Minibinder mutations against an Aeromonas lysozyme inhibitor, and what each does at the interface

The residue to look at first on this target is an isoleucine in an exposed strand. It is greasy and it sits between other hydrophobic residues, and a binder strand can pair with its backbone while side chains cover its side chain. The target is a PliI/PliC-like inhibitor of I-type lysozyme from Aeromonas, and the sequence here may be only one domain of it. The binder is a minibinder of 63 residues. All structures and binding outcomes below are computed, not measured, so whether any of these designs really binds is unknown.

Target sequence: MMMKRWVFTLLLAMAGAMQAGELPRQLTLPTGLVITLEQGSGEPASIGSYALRLYSGSNPRFPLDDFIAGIIMPRNGSLVAARLVDLNDDKQPELIVVAQSAGSGGYLSADAFTVTPEGIESYSQVVDLPPDSDLVKALRAPQE
Starting binder sequence: QRRRRRTLDTEYDYETKQYELTYEEYDEDDDVIKYRRFYVPITPDEKISFNAKTGTVTISPVR

Modelled complex:
């Protein structure tokens, strides 16, 4: 009796992909402004740059039609998060971008920005904090 | 000479369509105290500006 056929089971490996909401490539502010976020191309994961680009978002079907301004920032490590938090209690969120060092300690750095129709400006920065640090508290502290 | 001197050198690579940016910051003795190299994809409708007083690198539309 001949065997009818070999059964081949296709296993779809679930890659440990990054969660889409944790490091978004695009954020929309409550004002309708749109920010995109991109690491520099062809750079090592351990050191390089990232770019923020600001768009008016005036046409929500084409949110990237109206470029306003951008900023290029250094990174120490890879970007791991970007989120909106009101740091100065003015009811307008600041943009926080977080990088994690490639070193064994997993140290965090974060840049905070004010975002307006006129552009992107640095608000505060923290560097080399332990990975369990309260980054929001650190970003609120007085800057020298 | 207490002000911090900062420079940005830019070179465009037509094959990869990226700018290579070289950032240097010097102390009072003109020794390099910070060095960074970035590879930034930008389009022909964008330009890079540098504020040497702050070290800020910005992207703006070309009109």
């Amino acid at each position: 009796m001949m065997m009818k056929r070999w059964v081949f089971t296709l296993l779809l490996a679930m890659a440990g992909a990054m969660q889409a909401g944790e490091l978004p490539r695009q954020l929309t502010l409550p004002t309708g402004l749109v920010i995109t976020l991109e690491q520099g191309s062809g750079e090592p994961a351990s050191i390089g740059s990232y770019a923020l680009r600001l768009y008016s978002g005036s046409n929500p079907r084409f949110p990237l039609d109206d470029f306003i301004a951008g900023i290029i920032m250094p990174r120490n490590g890879s970007l791991v998060a970007a989120r909106l938090v009101d740091l100065n209690d003015d009811k307008q969120p600041e943009l926080i971008v977080v990088a994690q060092s490639a070193g064994s300690g997993g140290y965090l750095s974060a840049d905070a920005f004010t975002v307006t129709p006129e552009g992107i400006e640095s608000y505060s920065q923290v560097v080399d904090l332990p990975p369990d640090s309260d980054l929001v508290k650190a970003l609120r502290a007085p800057q020298e | 000479q207490r002000r911090r001197r900062r420079t940005l050198d830019t070179e465009y690579d037509y094959e990869t369509k990226q700018y290579e940016l070289t950032y240097e910051e010097y102390d009072e003795d003109d020794d390099v105290i910070k060095y960074r190299r970035f590879y930034v994809p930008i389009t022909p409708d964008e330009k890079i500006s540098f504020n040497a007083k702050t070290g800020t690198v910005t992207i703006s539309p070309v009109r």

That isoleucine is the target's Ile72. Around it lie the target's Phe67, Gly70, Ile71 and Pro74, with a more polar edge at Ser41, Glu43 and Arg53. The starting binder covers this site mostly with its strands 3, 4 and 5. Binder Phe38, Val40, Val57 and Ile59 all touch Ile72, binder Glu46 forms a salt bridge with target Arg53, and binder Pro61 covers target Phe67. Each mutant below is compared with the parent, meaning the best design so far.

The first mutant carries one mutation, Val57Ile, in binder strand 5. It ranks far higher than the starting design and becomes the parent. Both residues pair backbone to backbone with target Ile72 and touch its side chain. Isoleucine is slightly larger, so it probably offers that residue more hydrophobic surface. The gain comes even though binder Phe38 loses its own contact with Ile72.

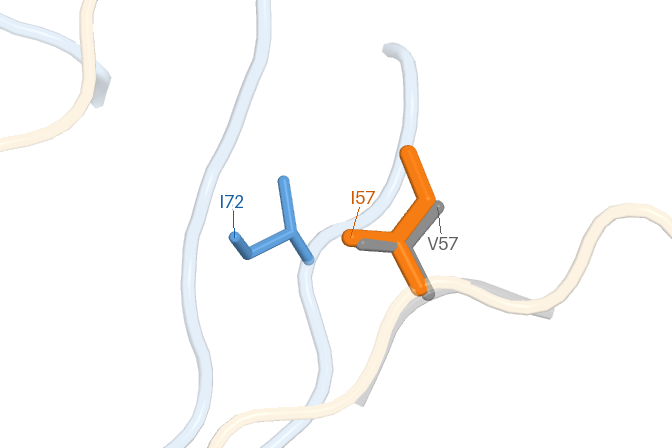
Close-up of Val57Ile beside target Ile72, with the old side chain in gray, the new one in orange and the target residue in blue. Each close-up shows one of several predicted models, with close polar atoms joined by dashes; some don't hold up in repeat predictions, and the text doesn't count them.

Next is Tyr39Phe, in binder strand 3. This mutant ranks level with the parent, which stays. The mutation removes only a hydroxyl, and every listed contact survives: the backbone pairing with target Ser41, the backbone hydrogen bond to target Glu43 and the side-chain contact with Glu43. The hydroxyl therefore seems to contribute little here.

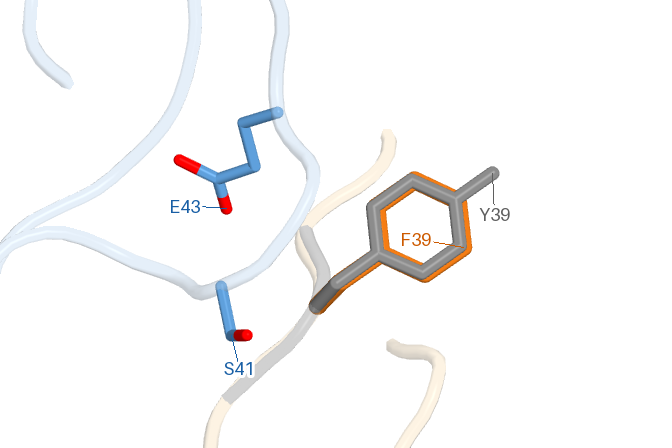
Close-up of Tyr39Phe, with target Ser41 and Glu43 drawn.

The following mutant combines Gln18Lys in strand 2, Glu46Arg in strand 4 and Ser60Glu in strand 5. It is computed to be about as favorable as the parent, so nothing is carried forward. In the parent, Gln18 hydrogen-bonds to target Ser41, Glu46 holds its salt bridge with target Arg53, and Ser60 grazes Phe67. In the mutant, Lys18 and Glu60 have no lasting contact with the target, and Arg46 only brushes Ile72 and Pro74. The binder also sits differently on the target, and the contacts don't explain why the rank holds. This is weak evidence that the original placement tolerates any of the three mutations.

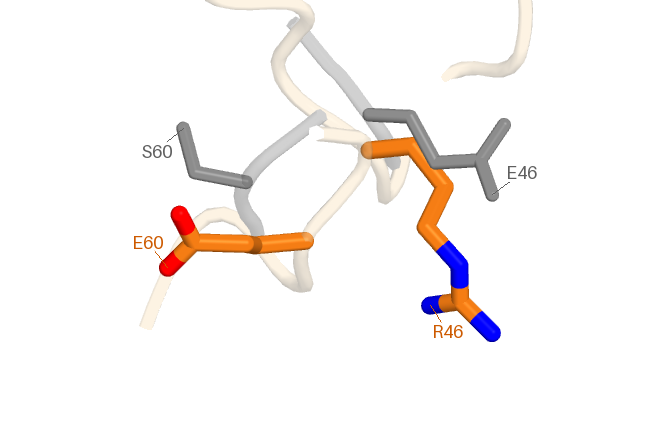
Close-up of Glu46Arg and Ser60Glu, with the old binder laid onto the new pose and no target residue close enough to be drawn.

Pro61Ser, near the end of strand 5, ranks lower than the parent and is dropped. Proline and serine both touch target Phe67, but serine is smaller and polar, so it probably covers that aromatic ring less well. Binder Glu46 also loses its contact with Phe67.

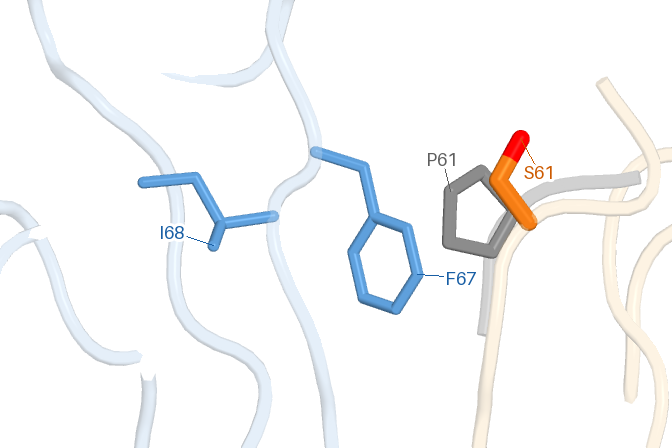
Close-up of Pro61Ser, with target Phe67 and Ile68 drawn.

Pro61Ala tests the same position with a nonpolar side chain. It too is computed to be unfavorable, and the parent stays. Alanine still reaches target Phe67. Because it is small but not polar, the loss of bulk is a likelier common cause for these two mutants than polarity alone.

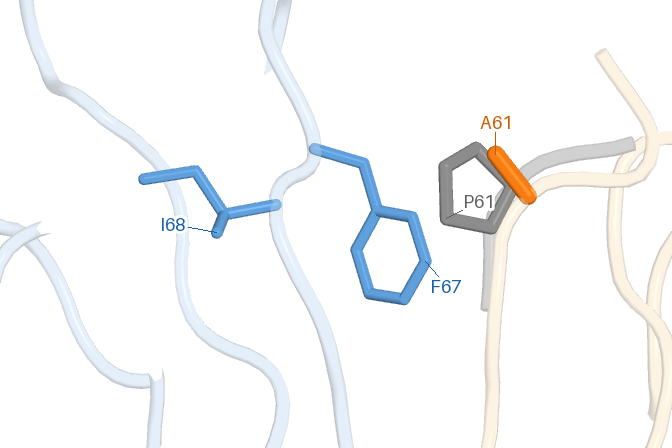
Close-up of Pro61Ala, with target Phe67 and Ile68 drawn.

Now three mutations come together: Phe38Thr and Val40Ser in strand 3, and Ile57Leu in strand 5. The mutant ranks far lower, and the parent is kept. In the parent, Phe38 lies against target Gly48, Ser49 and Pro74, while Val40 and Ile57 cover Ile72. The prediction doesn't settle on a reliable placement for the mutant, so its new contacts can't be read. Swapping two hydrophobic side chains for small polar ones probably weakens the greasy patch, but the three effects can't be separated.

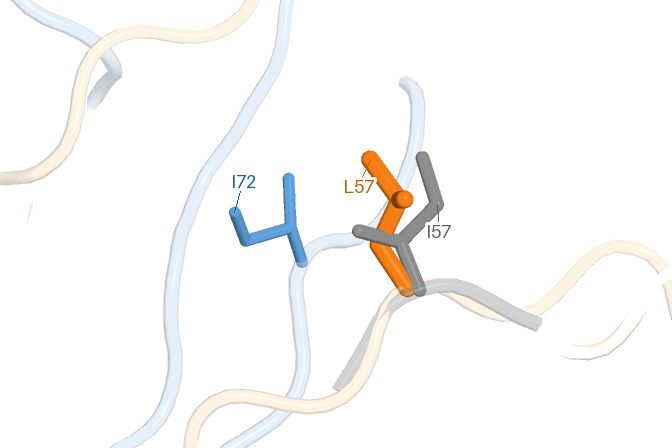
Close-up of Ile57Leu, with target Ile72 drawn.

Pro41Ser, in strand 3, leaves the mutant level with the parent, and it isn't adopted. Proline touches target Ser41 and makes a backbone hydrogen bond to target Arg53. Serine loses the first contact but keeps the second, and binder Tyr39 loses its backbone pairing with target Ser41. The surviving backbone bond may matter more than the side chain here, though the contacts don't show why the other losses cost nothing.

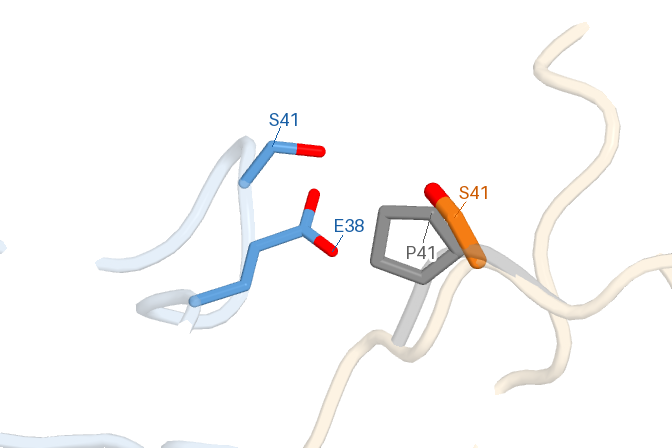
Close-up of Pro41Ser, with target Glu38 and Ser41 drawn.

Ile59Val, in strand 5, ranks lower than the parent, which remains in place. The listed contacts are identical: both side chains touch target Phe67, Gly70 and Ile72, and both residues pair backbone to backbone with Gly70. What changes is size, so the smaller valine probably fills this hydrophobic spot less completely.

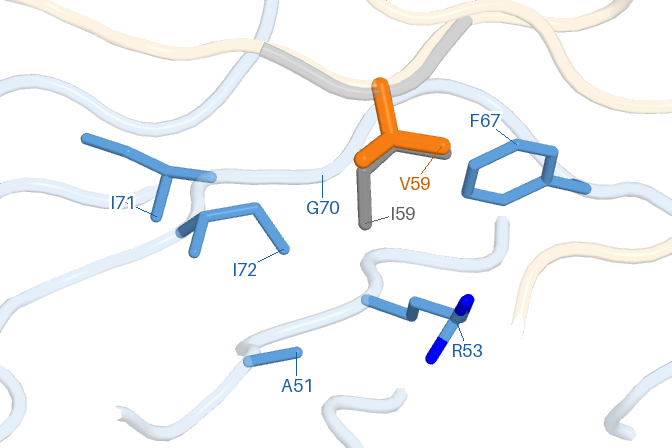
Close-up of Ile59Val, with target Ala51, Arg53, Phe67, Gly70, Ile71 and Ile72 drawn.

Arg36His sits at the start of strand 3. This mutant ranks higher and becomes the new parent. Arginine rests on target Ile47, whereas histidine rests on target Pro74, and binder Phe38 regains its contact with Ile72. A likely reason is that an aromatic ring suits a proline surface better than a long, charged side chain suits an isoleucine.

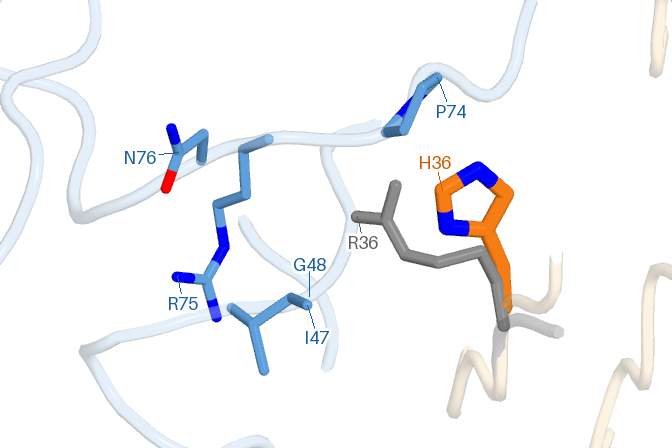
Close-up of Arg36His, with target Ile47, Gly48, Pro74, Arg75 and Asn76 drawn.

Gln18Ile, Arg37Glu and Tyr39Arg arrive together, the first in strand 2 and the others in strand 3. The mutant is computed to be more favorable than its parent, and all three mutations are carried forward. Gln18 gives up its hydrogen bond to target Ser41, and Ile18 only grazes that residue. Arg37 has no lasting contact, and Glu37 comes marginally close to target Glu43, a like charge that offers no obvious attraction. Arg39 keeps the backbone bonds to Ser41 and Glu43, and its side chain adds a hydrogen bond to the backbone of Ser41, while the tyrosine's side-chain contact with Glu43 goes. That added bond is a plausible source of the gain, but no mutant isolates it.

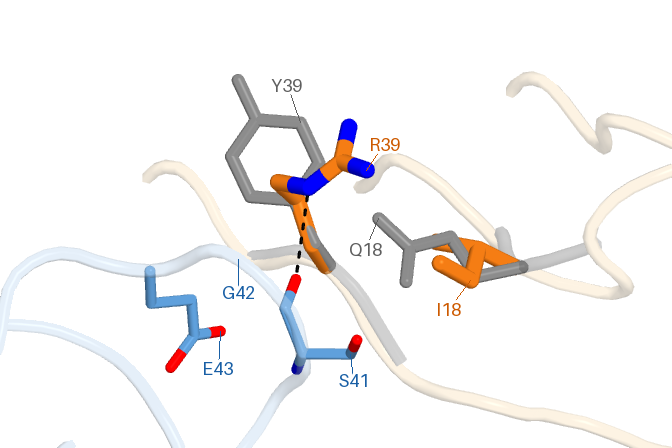
Close-up of Tyr39Arg and Gln18Ile, with target Ser41, Gly42 and Glu43 drawn.

Ile57Tyr returns to strand 5, at the position facing Ile72. It ranks lower, so the parent keeps its isoleucine. The binder shifts, Tyr57 has no lasting contact with the target, and both the backbone pairing and the side-chain contact with Ile72 disappear. Binder His36 also comes away from target Pro74. The bulky, partly polar tyrosine probably can't take isoleucine's place against this hydrophobic strand.

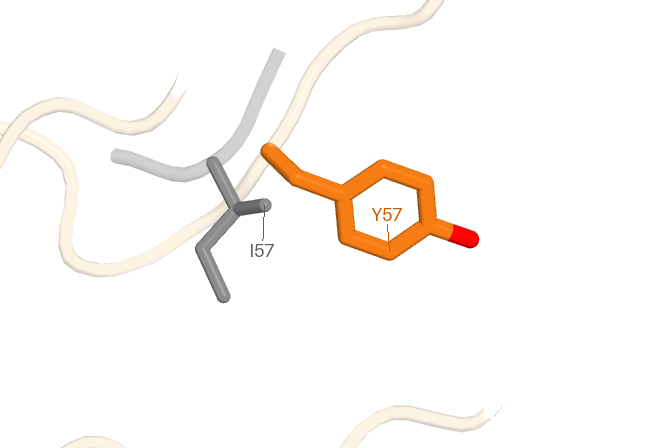
Close-up of Ile57Tyr, with the old binder laid onto the new pose and no target residue close enough to be drawn.

The next mutant joins Phe38Gln and Pro41Gln in strand 3 with Ile59Trp in strand 5. It ranks far lower, and none of the three is kept. Phe38 covers target Gly48, Ser49, Ile72 and Pro74, but Gln38 merely grazes Glu43 and Pro44. Gln41 has no steady contact, so the backbone bond to Arg53 is gone. Trp59 keeps its pairing with Gly70 and touches more than isoleucine does, adding Arg53 and Ile71. The binder shifts as well: binder Tyr23, Thr56 and Thr58 gain contacts with target Ile47, Met73 and Ile71, while His36 leaves Pro74 and Arg39 loses both bonds to Ser41. Losing the aromatic ring at 38 probably hurts, but the mutations can't be judged separately.

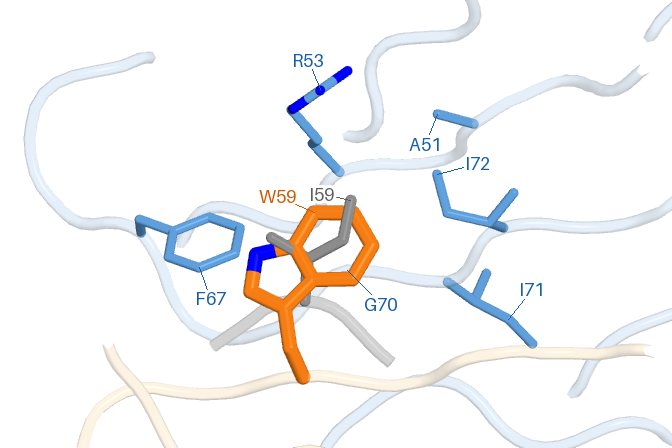
Close-up of Ile59Trp, with target Ala51, Arg53, Phe67, Gly70, Ile71 and Ile72 drawn.

Ile48Phe is a single mutation in strand 4. The mutant ranks far lower than the parent, which is unchanged. Both side chains touch target Ile72, and binder Ile18 even gains a contact with target Ser41, so the contacts don't explain the large drop. Phenylalanine may simply be too bulky for the space isoleucine fills.

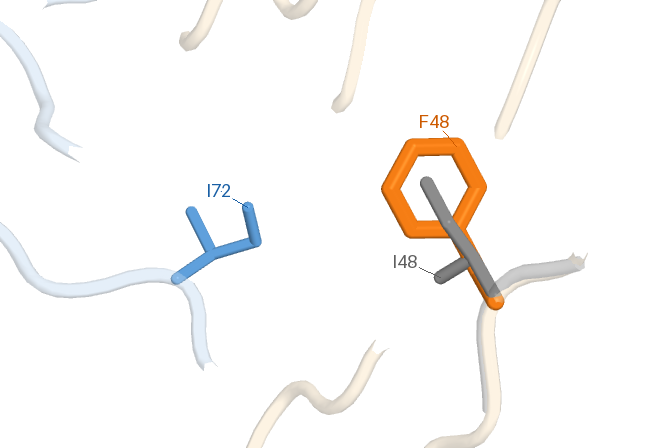
Close-up of Ile48Phe, with target Ile72 drawn.

With Thr56Glu, in strand 5, the mutant is computed to be unfavorable next to the parent, and it goes no further. Threonine touches target Ile71; glutamate has no lasting contact, and the binder settles in a different pose. A negative charge is probably a poor neighbor for this hydrophobic strand.

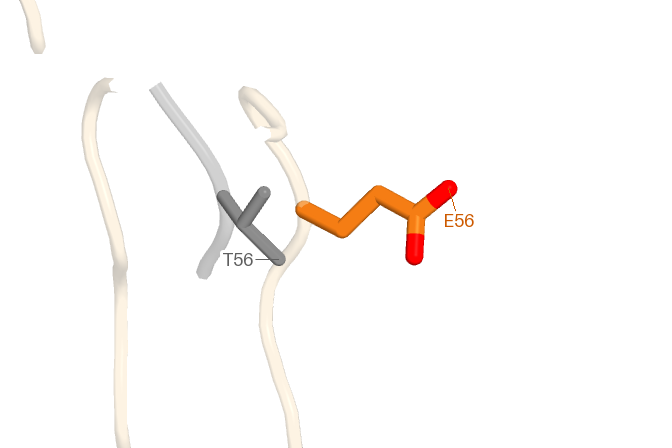
Close-up of Thr56Glu, with the old binder laid onto the new pose and no target residue close enough to be drawn.

His36Phe, Glu46Tyr and Pro61Tyr are then made together, in strands 3, 4 and 5. This mutant ranks far lower, leaving the parent as it is. The parent has His36 on target Pro74, Glu46 paired with Arg53 and touching Phe67, and Pro61 on Phe67. No trustworthy placement emerges for the mutant, so the new contacts stay unknown. Removing the negative charge opposite Arg53 is one likely cost, though the blame can't be divided.

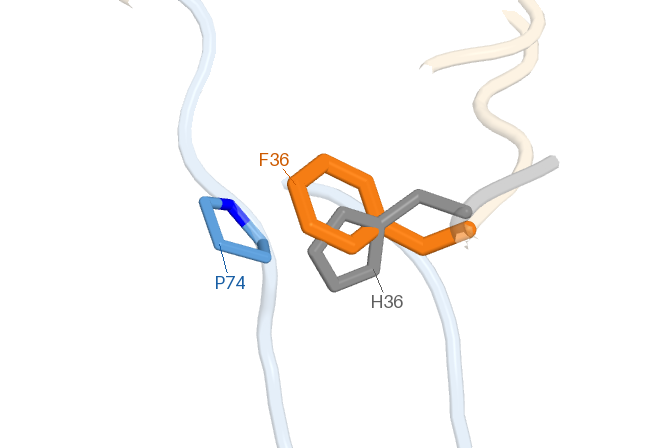
Close-up of His36Phe, with the mutant laid onto the earlier design's pose and target Pro74 drawn.

Another group puts Phe38Met in strand 3, Ile42Leu in the loop after it and Ser60Thr in strand 5. It ranks lower, and the parent stands. Met38 still touches target Ser49 and Pro74 but loses Gly48 and Ile72. Leu42 and Thr60 keep the same marginal contacts as before, with Arg53 and Phe67. Elsewhere, binder Arg39 and Pro41 gain contacts with target Ser41 and Glu38, and Thr56 loses Ile71. The narrower cover from methionine is a reasonable suspect, but not an isolated one.

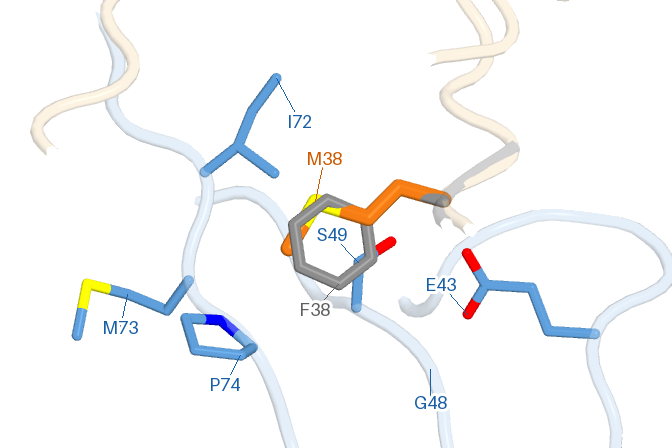
Close-up of Phe38Met, with target Glu43, Gly48, Ser49, Ile72, Met73 and Pro74 drawn.

Leu21Trp in strand 2, Phe38Glu in strand 3 and Ile57Leu in strand 5 make up the next mutant. It ranks far lower and is set aside. In the parent, Leu21 only skims target Ile72, while Phe38 and Ile57 cover it firmly. Again the predicted placement is too uncertain to read. A charged glutamate in place of Phe38 probably suits this greasy patch badly, but the other two mutations may contribute.

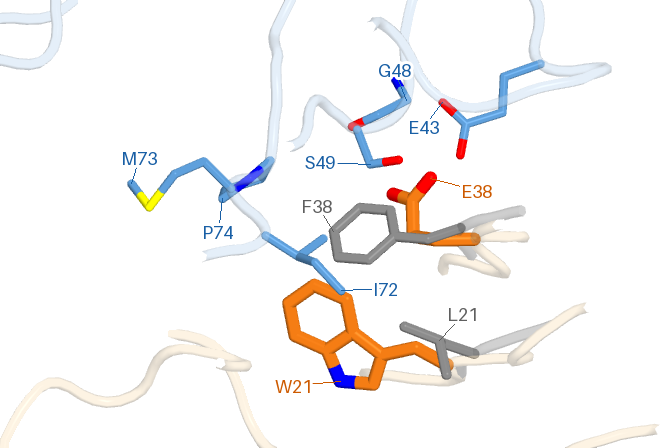
Close-up of Phe38Glu and Leu21Trp, with target Glu43, Gly48, Ser49, Ile72, Met73 and Pro74 drawn.

Pro41Lys revisits strand 3. The mutant ranks level with the parent, so proline stays. Lysine loses the contact with target Ser41 but keeps the backbone hydrogen bond to Arg53, and binder Ile18 picks up a contact with Ser41. As with serine, the retained backbone bond may be what keeps the rank steady.

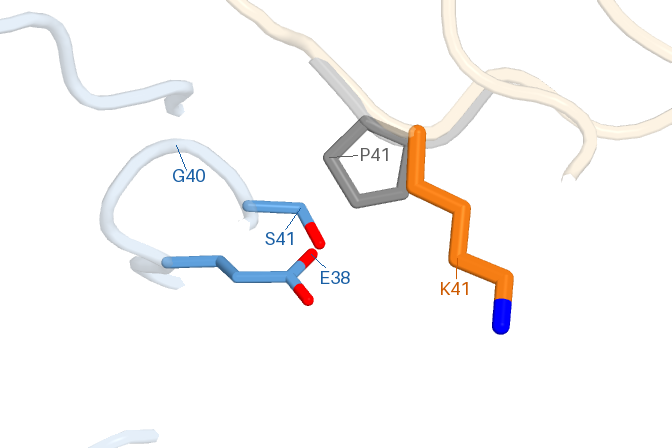
Close-up of Pro41Lys, with target Glu38, Gly40 and Ser41 drawn.

The best design overall is therefore the parent that carries Gln18Ile, Arg36His, Arg37Glu, Tyr39Arg and Val57Ile. It ranks far higher than the starting design, and its predicted interface is confident.

Final binder sequence: QRRRRRTLDTEYDYETKIYELTYEEYDEDDDVIKYHEFRVPITPDEKISFNAKTGTITISPVR

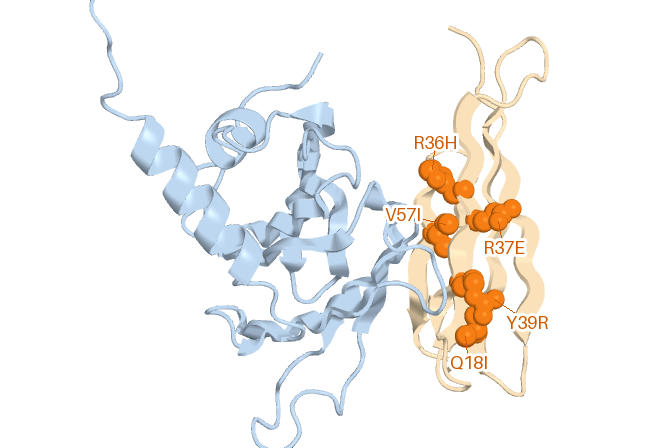
The whole final complex, with the target in pale blue, the binder in pale orange and the side chains that differ from the start as orange spheres.

What the predictions favor is a snug hydrophobic cover over target Ile72 and Phe67, framed by a few polar contacts. Position 57 wants isoleucine: valine and tyrosine both rank lower in direct comparison, while leucine appears only in groups. Position 59 favors isoleucine over valine, with tryptophan unresolved. Position 48 wants isoleucine and not phenylalanine. Position 61 favors proline over serine or alanine. Phenylalanine at 38 looks important, since every mutant that replaces it ranks lower, but it is never replaced alone. The case for valine at 40 rests on a single group.

Around that core, histidine at 36 ranks above arginine, and threonine at 56 ranks above glutamate. Glutamate at 46 makes sense opposite target Arg53, but it is only ever changed in groups, one of which holds its rank in a different pose. Position 39 accepts tyrosine or phenylalanine equally, and arginine there belongs to a group that ranks higher. Position 41 tolerates proline, serine or lysine, all of which keep the backbone bond to Arg53. The shares of isoleucine at 18 and glutamate at 37 remain unknown. The things to avoid are a charge facing target Ile71, a bulky aromatic at 48 or 57, and trimmed side chains at 59 or 61.